How does a binder grip a surface that mixes acidic side chains, hydrophobic patches and exposed backbone? Each polar group it covers gives up water and needs a new partner. This site on a DUF4314 domain-containing protein from Bacillota sets that task for a nanobody.

Target sequence: MNLNIERIKEKYPVGTRIKLKYMDDDYAVPSGTCGAVDFVDDEGQIHMLWDNGRTLALIDGLDDFEIIDIEKGIKI

Starting nanobody: QWQLVESGGGLVQAGGSLRLSCTASGFTSDIRVMAWYRQTAGNEREWVAFIIDDGLAAYAKSVKGRFTISRDNAKNTVYLQMNSLKPEDTAVYYCATLEPRPGYRYARMYWGQGTPVTVSS

Structure prediction before any mutation:
Amino acid sequence: MNLNIERIKEKYPVGTRIKLKYMDDDYAVPSGTCGAVDFVDDEGQIHMLWDNGRTLALIDGLDDFEIIDIEKGIKI
Amino acid sequence: QWQLVESGGGLVQAGGSLRLSCTASGFTSDIRVMAWYRQTAGNEREWVAFIIDDGLAAYAKSVKGRFTISRDNAKNTVYLQMNSLKPEDTAVYYCATLEPRPGYRYARMYWGQGTPVTVSS
């Protein structure tokens, strides 16, 4: 059982607002870009809808980012 | 062949309302996420809202409380109800969806052609 992935899913629910500080990737989203969490996959990657239309996923413990607002919509 | 077709844009006075629609067709998989972005000339696109297939939605801070996103899964259609419009909401509004790729760090974005919205003071 991989409890780390479940903890990541609980920490980053859909719609969580994130600001990127640093990402070590050739296609990195620019530092300071904000976005919202789409979902956390079964490998623990945090898939993003970045405000500028990028989608590069975050890896908790590797990429440097911060939660800036925890907001969820209401289910219809 | 896939399509995303936006409609409902136009000219409206500040304080007014508009409802945008976007219909998706020709996608081979179920569409989990539908989103609205907007863009002014000379600037990058700006996220407005998204909604997932179970109805959970998220909004940019600048529109929260004024805009409501909703979807009709049977029609593969997403709506953006825009109330209390301000001149700064003037933009071309784009419908978007994405296709996640398991095992990859990014998804493929699909964009509509956009529907212009002008809010006059």

None of these binders has been made or assayed; all structures and binding effects are computed. Numbering is sequential along each chain, not by an antibody scheme. Each round makes replacements in the reference, the best nanobody so far.

## Round 1: A57Y

Problem. Where does A57Y, in CDR2, land relative to the reference?

Solution. Below it, by prediction. The alanine only grazes target G73, and the tyrosine variant has no reliable modelled pose. A large ring may be hard to accommodate here.

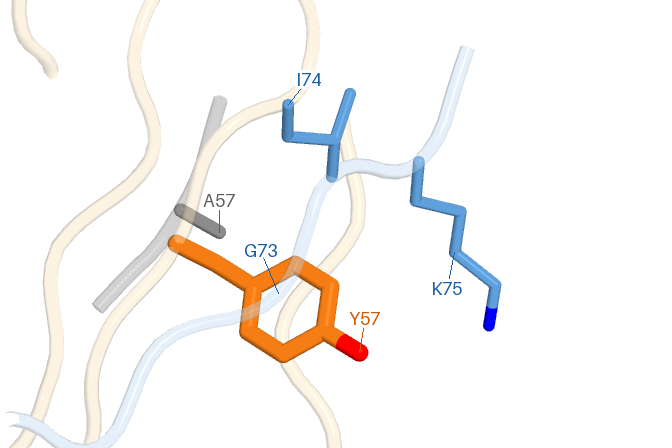
A57Y beside target G73, I74 and K75, with the old side chain gray, the new one orange and target residues blue. Each close-up shows one of several predicted models, with close polar atoms joined by dashes; the description keeps to bonds found in a majority of the models.

## Round 2: R105M

Problem. Suppose CDR3 receives R105M. What happens to binding?

Solution. Predicted binding falls sharply. R105 forms salt bridges with target D25 and D63, hydrogen-bonds to the backbone of target A57 and lies against target I59. The variant cannot be placed reliably, plausibly because methionine lacks arginine's charge and hydrogen-bond donors.

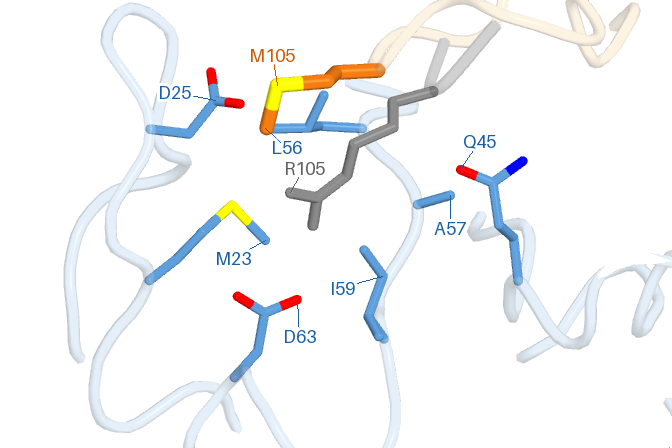
R105M overlaid on the reference pose, near target D25, A57, I59 and D63.

## Round 3: R32K

Problem. Is R32K, in CDR1, a gain or a loss for binding?

Solution. A predicted loss. R32 pairs with target D38, hydrogen-bonds to its backbone and rests on target F39. Lysine keeps the charge yet gives no dependable pose, suggesting that arginine's flat, branched tip matters too.

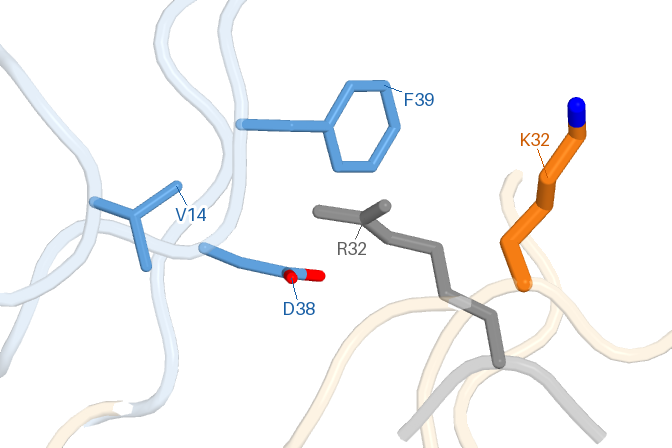
R32K beside target V14, D38 and F39.

## Round 4: Y104H/R105E

Problem. Is there any binding benefit from Y104H/R105E in CDR3?

Solution. None; the pair is a severe predicted liability. Y104 merely brushes target Q45, whereas R105 engages two target aspartates that would probably repel glutamate. The variant's pose is uncertain, and neither replacement's share is isolated.

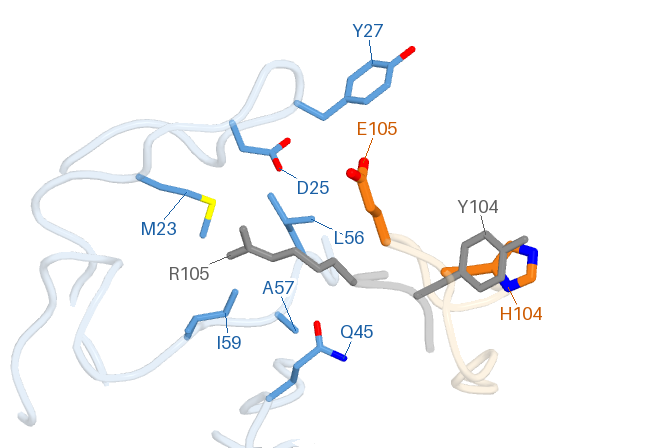
Y104H/R105E overlaid on the reference pose, near target D25, Q45 and I59.

## Round 5: A57P

Problem. Would you expect A57P to destabilise the complex?

Solution. Yes, destabilisation is predicted. Alanine's faint touch on target G73 explains little, and no trustworthy pose emerges. Proline removes a backbone NH and restricts the chain, which may disturb CDR2.

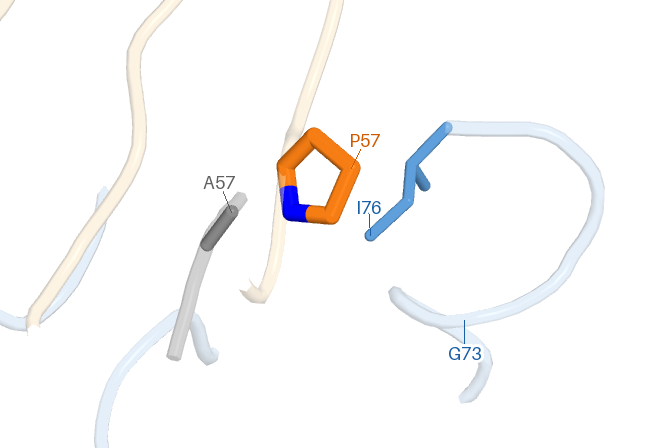
A57P beside target G73 and I76.

## Round 6: R105H

Problem. Where does R105H rank against the reference?

Solution. It is predicted to fall below. Histidine is shorter than arginine and mostly neutral, so it probably cannot sustain the salt bridges to target D25 and D63. Its own contacts remain unresolved.

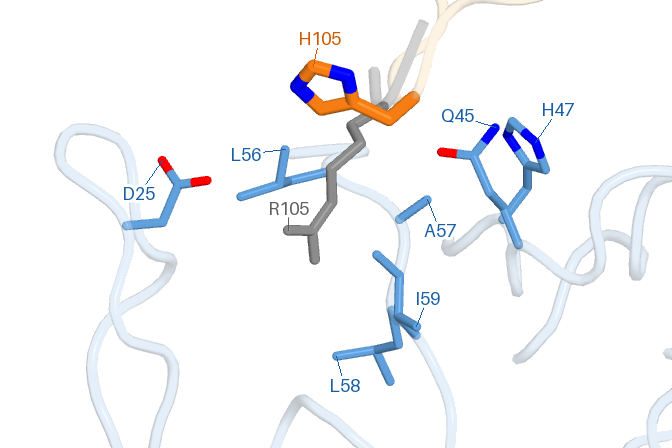
R105H near target D25, Q45, A57 and I59.

## Round 7: R32W/L56Y

Problem. With R32W/L56Y, in CDR1 and CDR2, what happens to binding?

Solution. Computed binding decreases. Tryptophan cannot reproduce R32's salt bridge to target D38, and tyrosine adds bulk where binder L56 meets target V14. The pose is unreliable, and either replacement could be responsible.

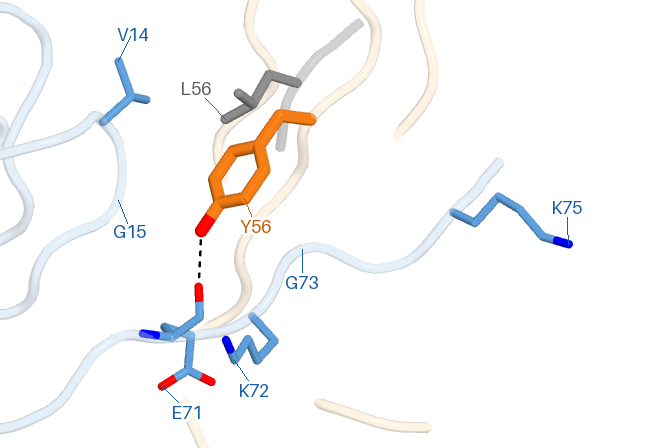
L56Y near target V14, G15, G73 and K75.

## Round 8: Y104T

Problem. Does Y104T count as a gain or a loss?

Solution. A large predicted gain, and it becomes the reference. Where tyrosine scarcely reaches target Q45, T104 makes a backbone hydrogen bond with it. Binder V33, L98 and P100 also gain packing against target D38, T55 and H47, respectively. The smaller, branched residue may let CDR3 settle closer.

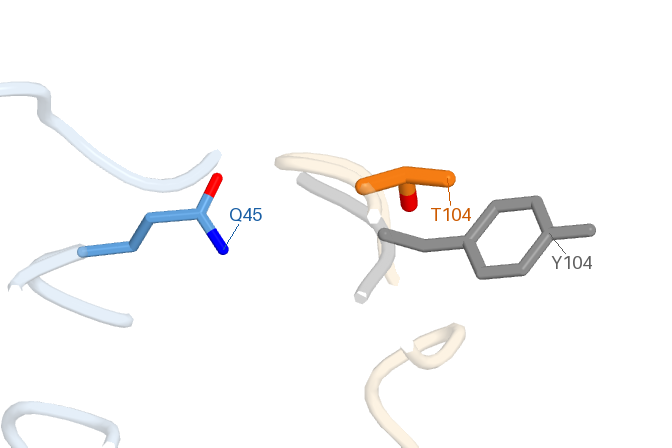
Y104T beside target Q45.

## Round 9: R105H/Y106R

Problem. Does binding benefit from R105H/Y106R in CDR3?

Solution. No, the predicted penalty is heavy. The pair removes both R105's salt-bridging side chain and Y106, which hydrogen-bonds to target D25 and leans on target L56. No credible pose results. An arginine one position along apparently cannot make up for them.

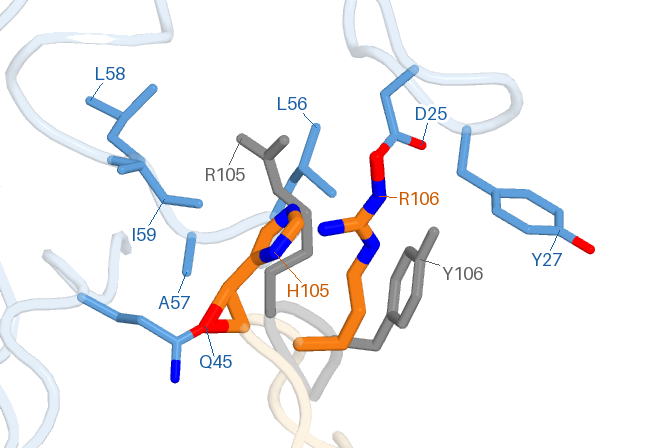
R105H/Y106R near target D25, Y27, L56 and I59.

## Round 10: Y106E

Problem. Should Y106E destabilise the complex?

Solution. Yes, the modelled complex is less stable. Glutamate gains a salt bridge to target R54 and a hydrogen bond to the backbone of target T55, but gives up tyrosine's contacts with target D25. Binder V33, I52 and L98 also lose packing. These losses seem to outweigh the new ion pair.

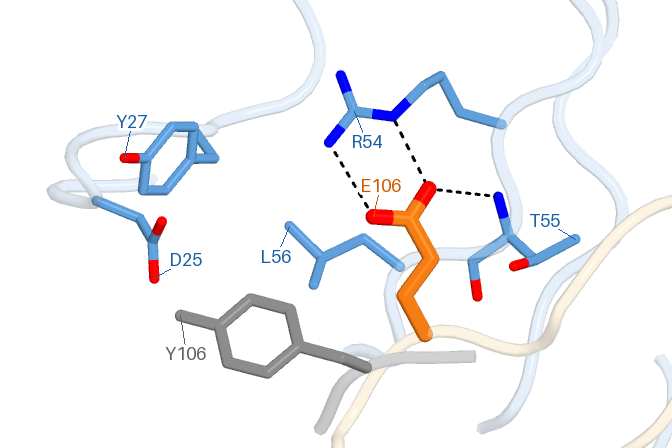
Y106E near target D25, R54, T55 and L56.

## Round 11: R105S/Y106V

Problem. Where does R105S/Y106V stand relative to the reference?

Solution. Far below it in the prediction. Serine and valine are probably too short to replace the original contacts with target D25 and D63. The variant's placement is doubtful, and the two effects cannot be separated.

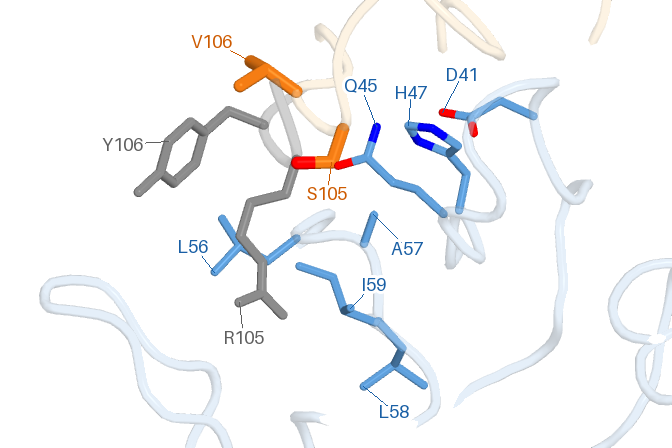
R105S/Y106V overlaid on the reference pose, near target Q45, L56, A57 and I59.

## Round 12: L98K

Problem. If CDR3 takes L98K, how does binding respond?

Solution. Predicted binding increases, and L98K joins Y104T in the reference. Lysine retains leucine's packing against target L49 and T55, reaches target M48 and forms a salt bridge with target D38. Its hydrocarbon stem and charged tip appear to suit a hydrophobic patch beside an acid.

Further along the loop, binder P102 and G103 gain contacts with target F39 and D41, while P100 and T104 lose theirs with target H47 and Q45.

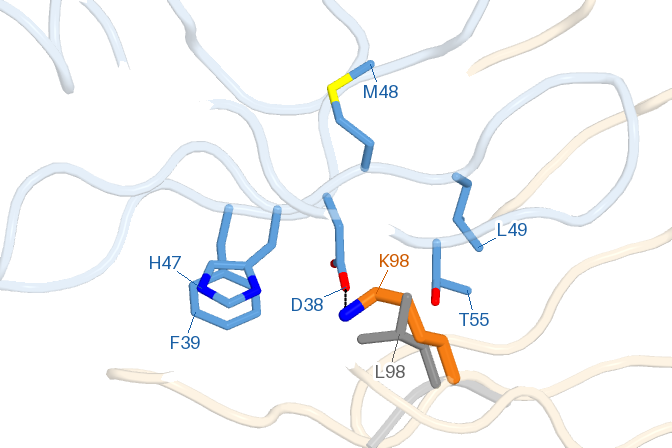
L98K near target D38, M48, L49 and T55.

## Round 13: A57L

Problem. Would you call A57L a gain or a loss?

Solution. A loss, as computed. Alanine lightly touches target G73, I74 and K75, while leucine packs against target I74 and I76. The contacts do not explain the decline, though tyrosine and proline also fare worse than alanine here.

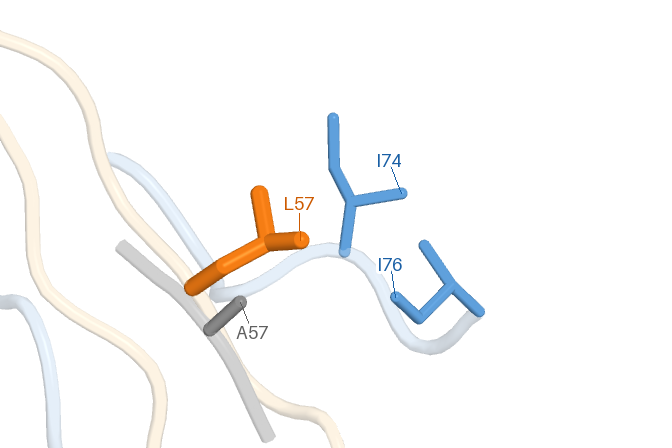
A57L beside target I74 and I76.

## Round 14: V33I/A58F

Problem. Does V33I/A58F, spanning CDR1 and CDR2, offer any binding benefit?

Solution. Yes, a predicted benefit, and both enter the reference. I33 keeps valine's contact with target D38 and adds target L49. F58 covers target V14, G15 and G73, a patch alanine hardly reaches, although binder W47 loses contact with target A36. Fuller packing probably helps, but the credit belongs to the pair.

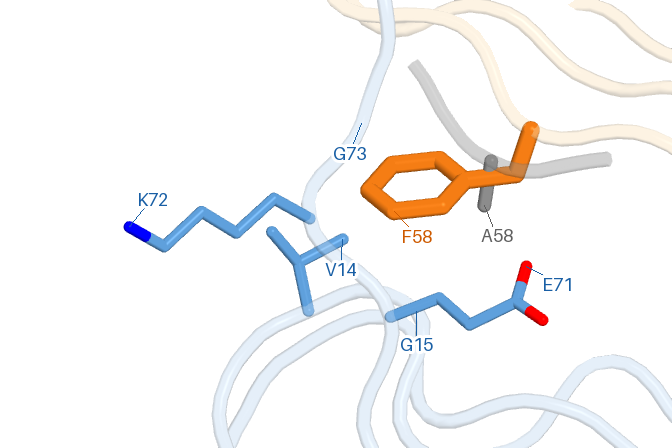
A58F near target V14, G15 and G73.

## Round 15: Y59S

Problem. Is Y59S, in CDR2, likely to destabilise the complex?

Solution. No, predicted stability stays about the same, and the reference keeps Y59. Tyrosine rests on target I74, whereas serine makes no lasting contact, and binder I33 loses its touch on target L49. Both contacts seem dispensable.

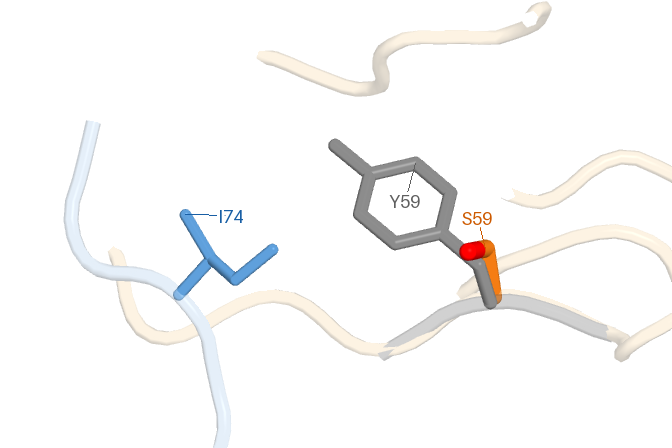
Y59S beside target I74.

## Round 16: I33M

Problem. Where does I33M, in CDR1, land against the reference?

Solution. On par by prediction, so I33 stays. Both side chains lie against target D38 and L49, suggesting that either hydrophobic shape serves. Binder K98 and P102 lose packing with target M48 and F39 at no evident net cost.

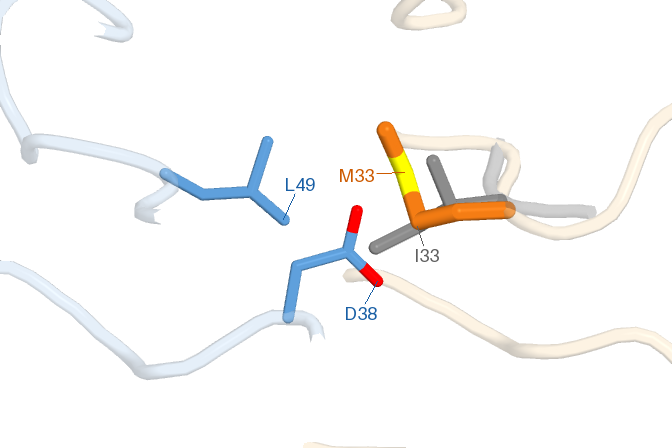
I33M beside target D38 and L49.

## Round 17: F58H

Problem. Introduce F58H in CDR2. What happens to binding?

Solution. Binding is expected to decrease, so F58 stays. Histidine still meets target V14 and G15 but not G73, and binder L56 loses contact with target I74. A smaller, more polar ring probably covers this patch less well.

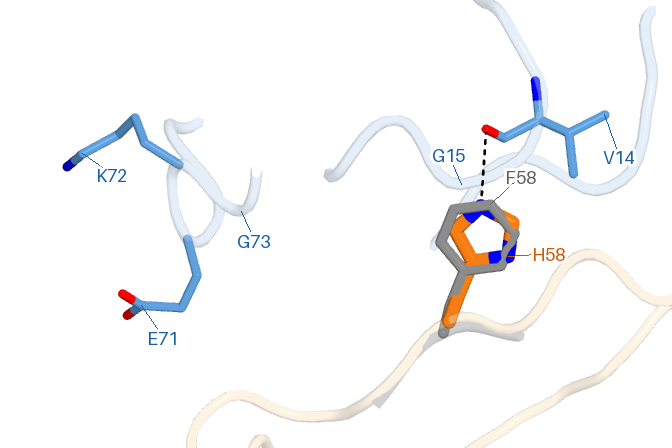
F58H near target V14, G15 and G73.

## What this target wants

The best design carries V33I/A58F/L98K/Y104T. It ranks far above the start in predicted binding, and its interface is modelled with confidence.

Final sequence: QWQLVESGGGLVQAGGSLRLSCTASGFTSDIRIMAWYRQTAGNEREWVAFIIDDGLAFYAKSVKGRFTISRDNAKNTVYLQMNSLKPEDTAVYYCATKEPRPGTRYARMYWGQGTPVTVSS

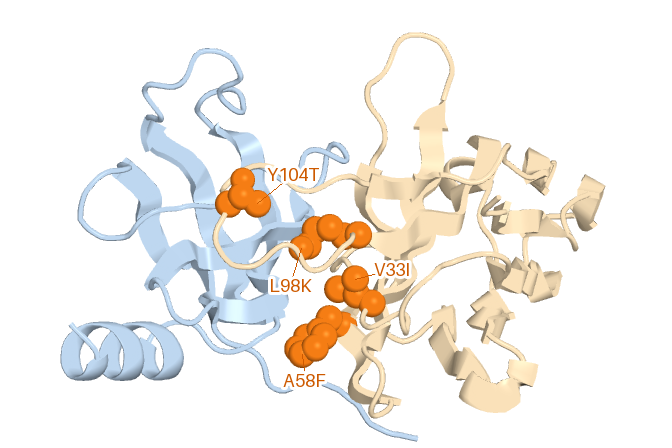
The final complex, with the target pale blue, the binder pale orange and side chains that differ from the start as orange spheres.

The predictions favor positive side chains facing the target's acids: binder R32 and K98 at target D38, and binder R105 at target D63. Shape seems to count as well as charge, since lysine falls short at binder position 32. In CDR3 they also favor threonine over tyrosine at 104, and tyrosine at 106 against target D25.

For packing, they favor phenylalanine at binder position 58, over target V14, G15 and G73, and accept isoleucine or methionine at 33. Position 59 tolerates serine. Binder Y37, W47, F50, M109 and W111 also line the interface, but are not varied here.

They disfavor replacing binder R32 or R105, putting glutamate at 106 or histidine at 58, and introducing bulk or proline at binder A57, whose backbone hydrogen-bonds to that of target I74 in the final model.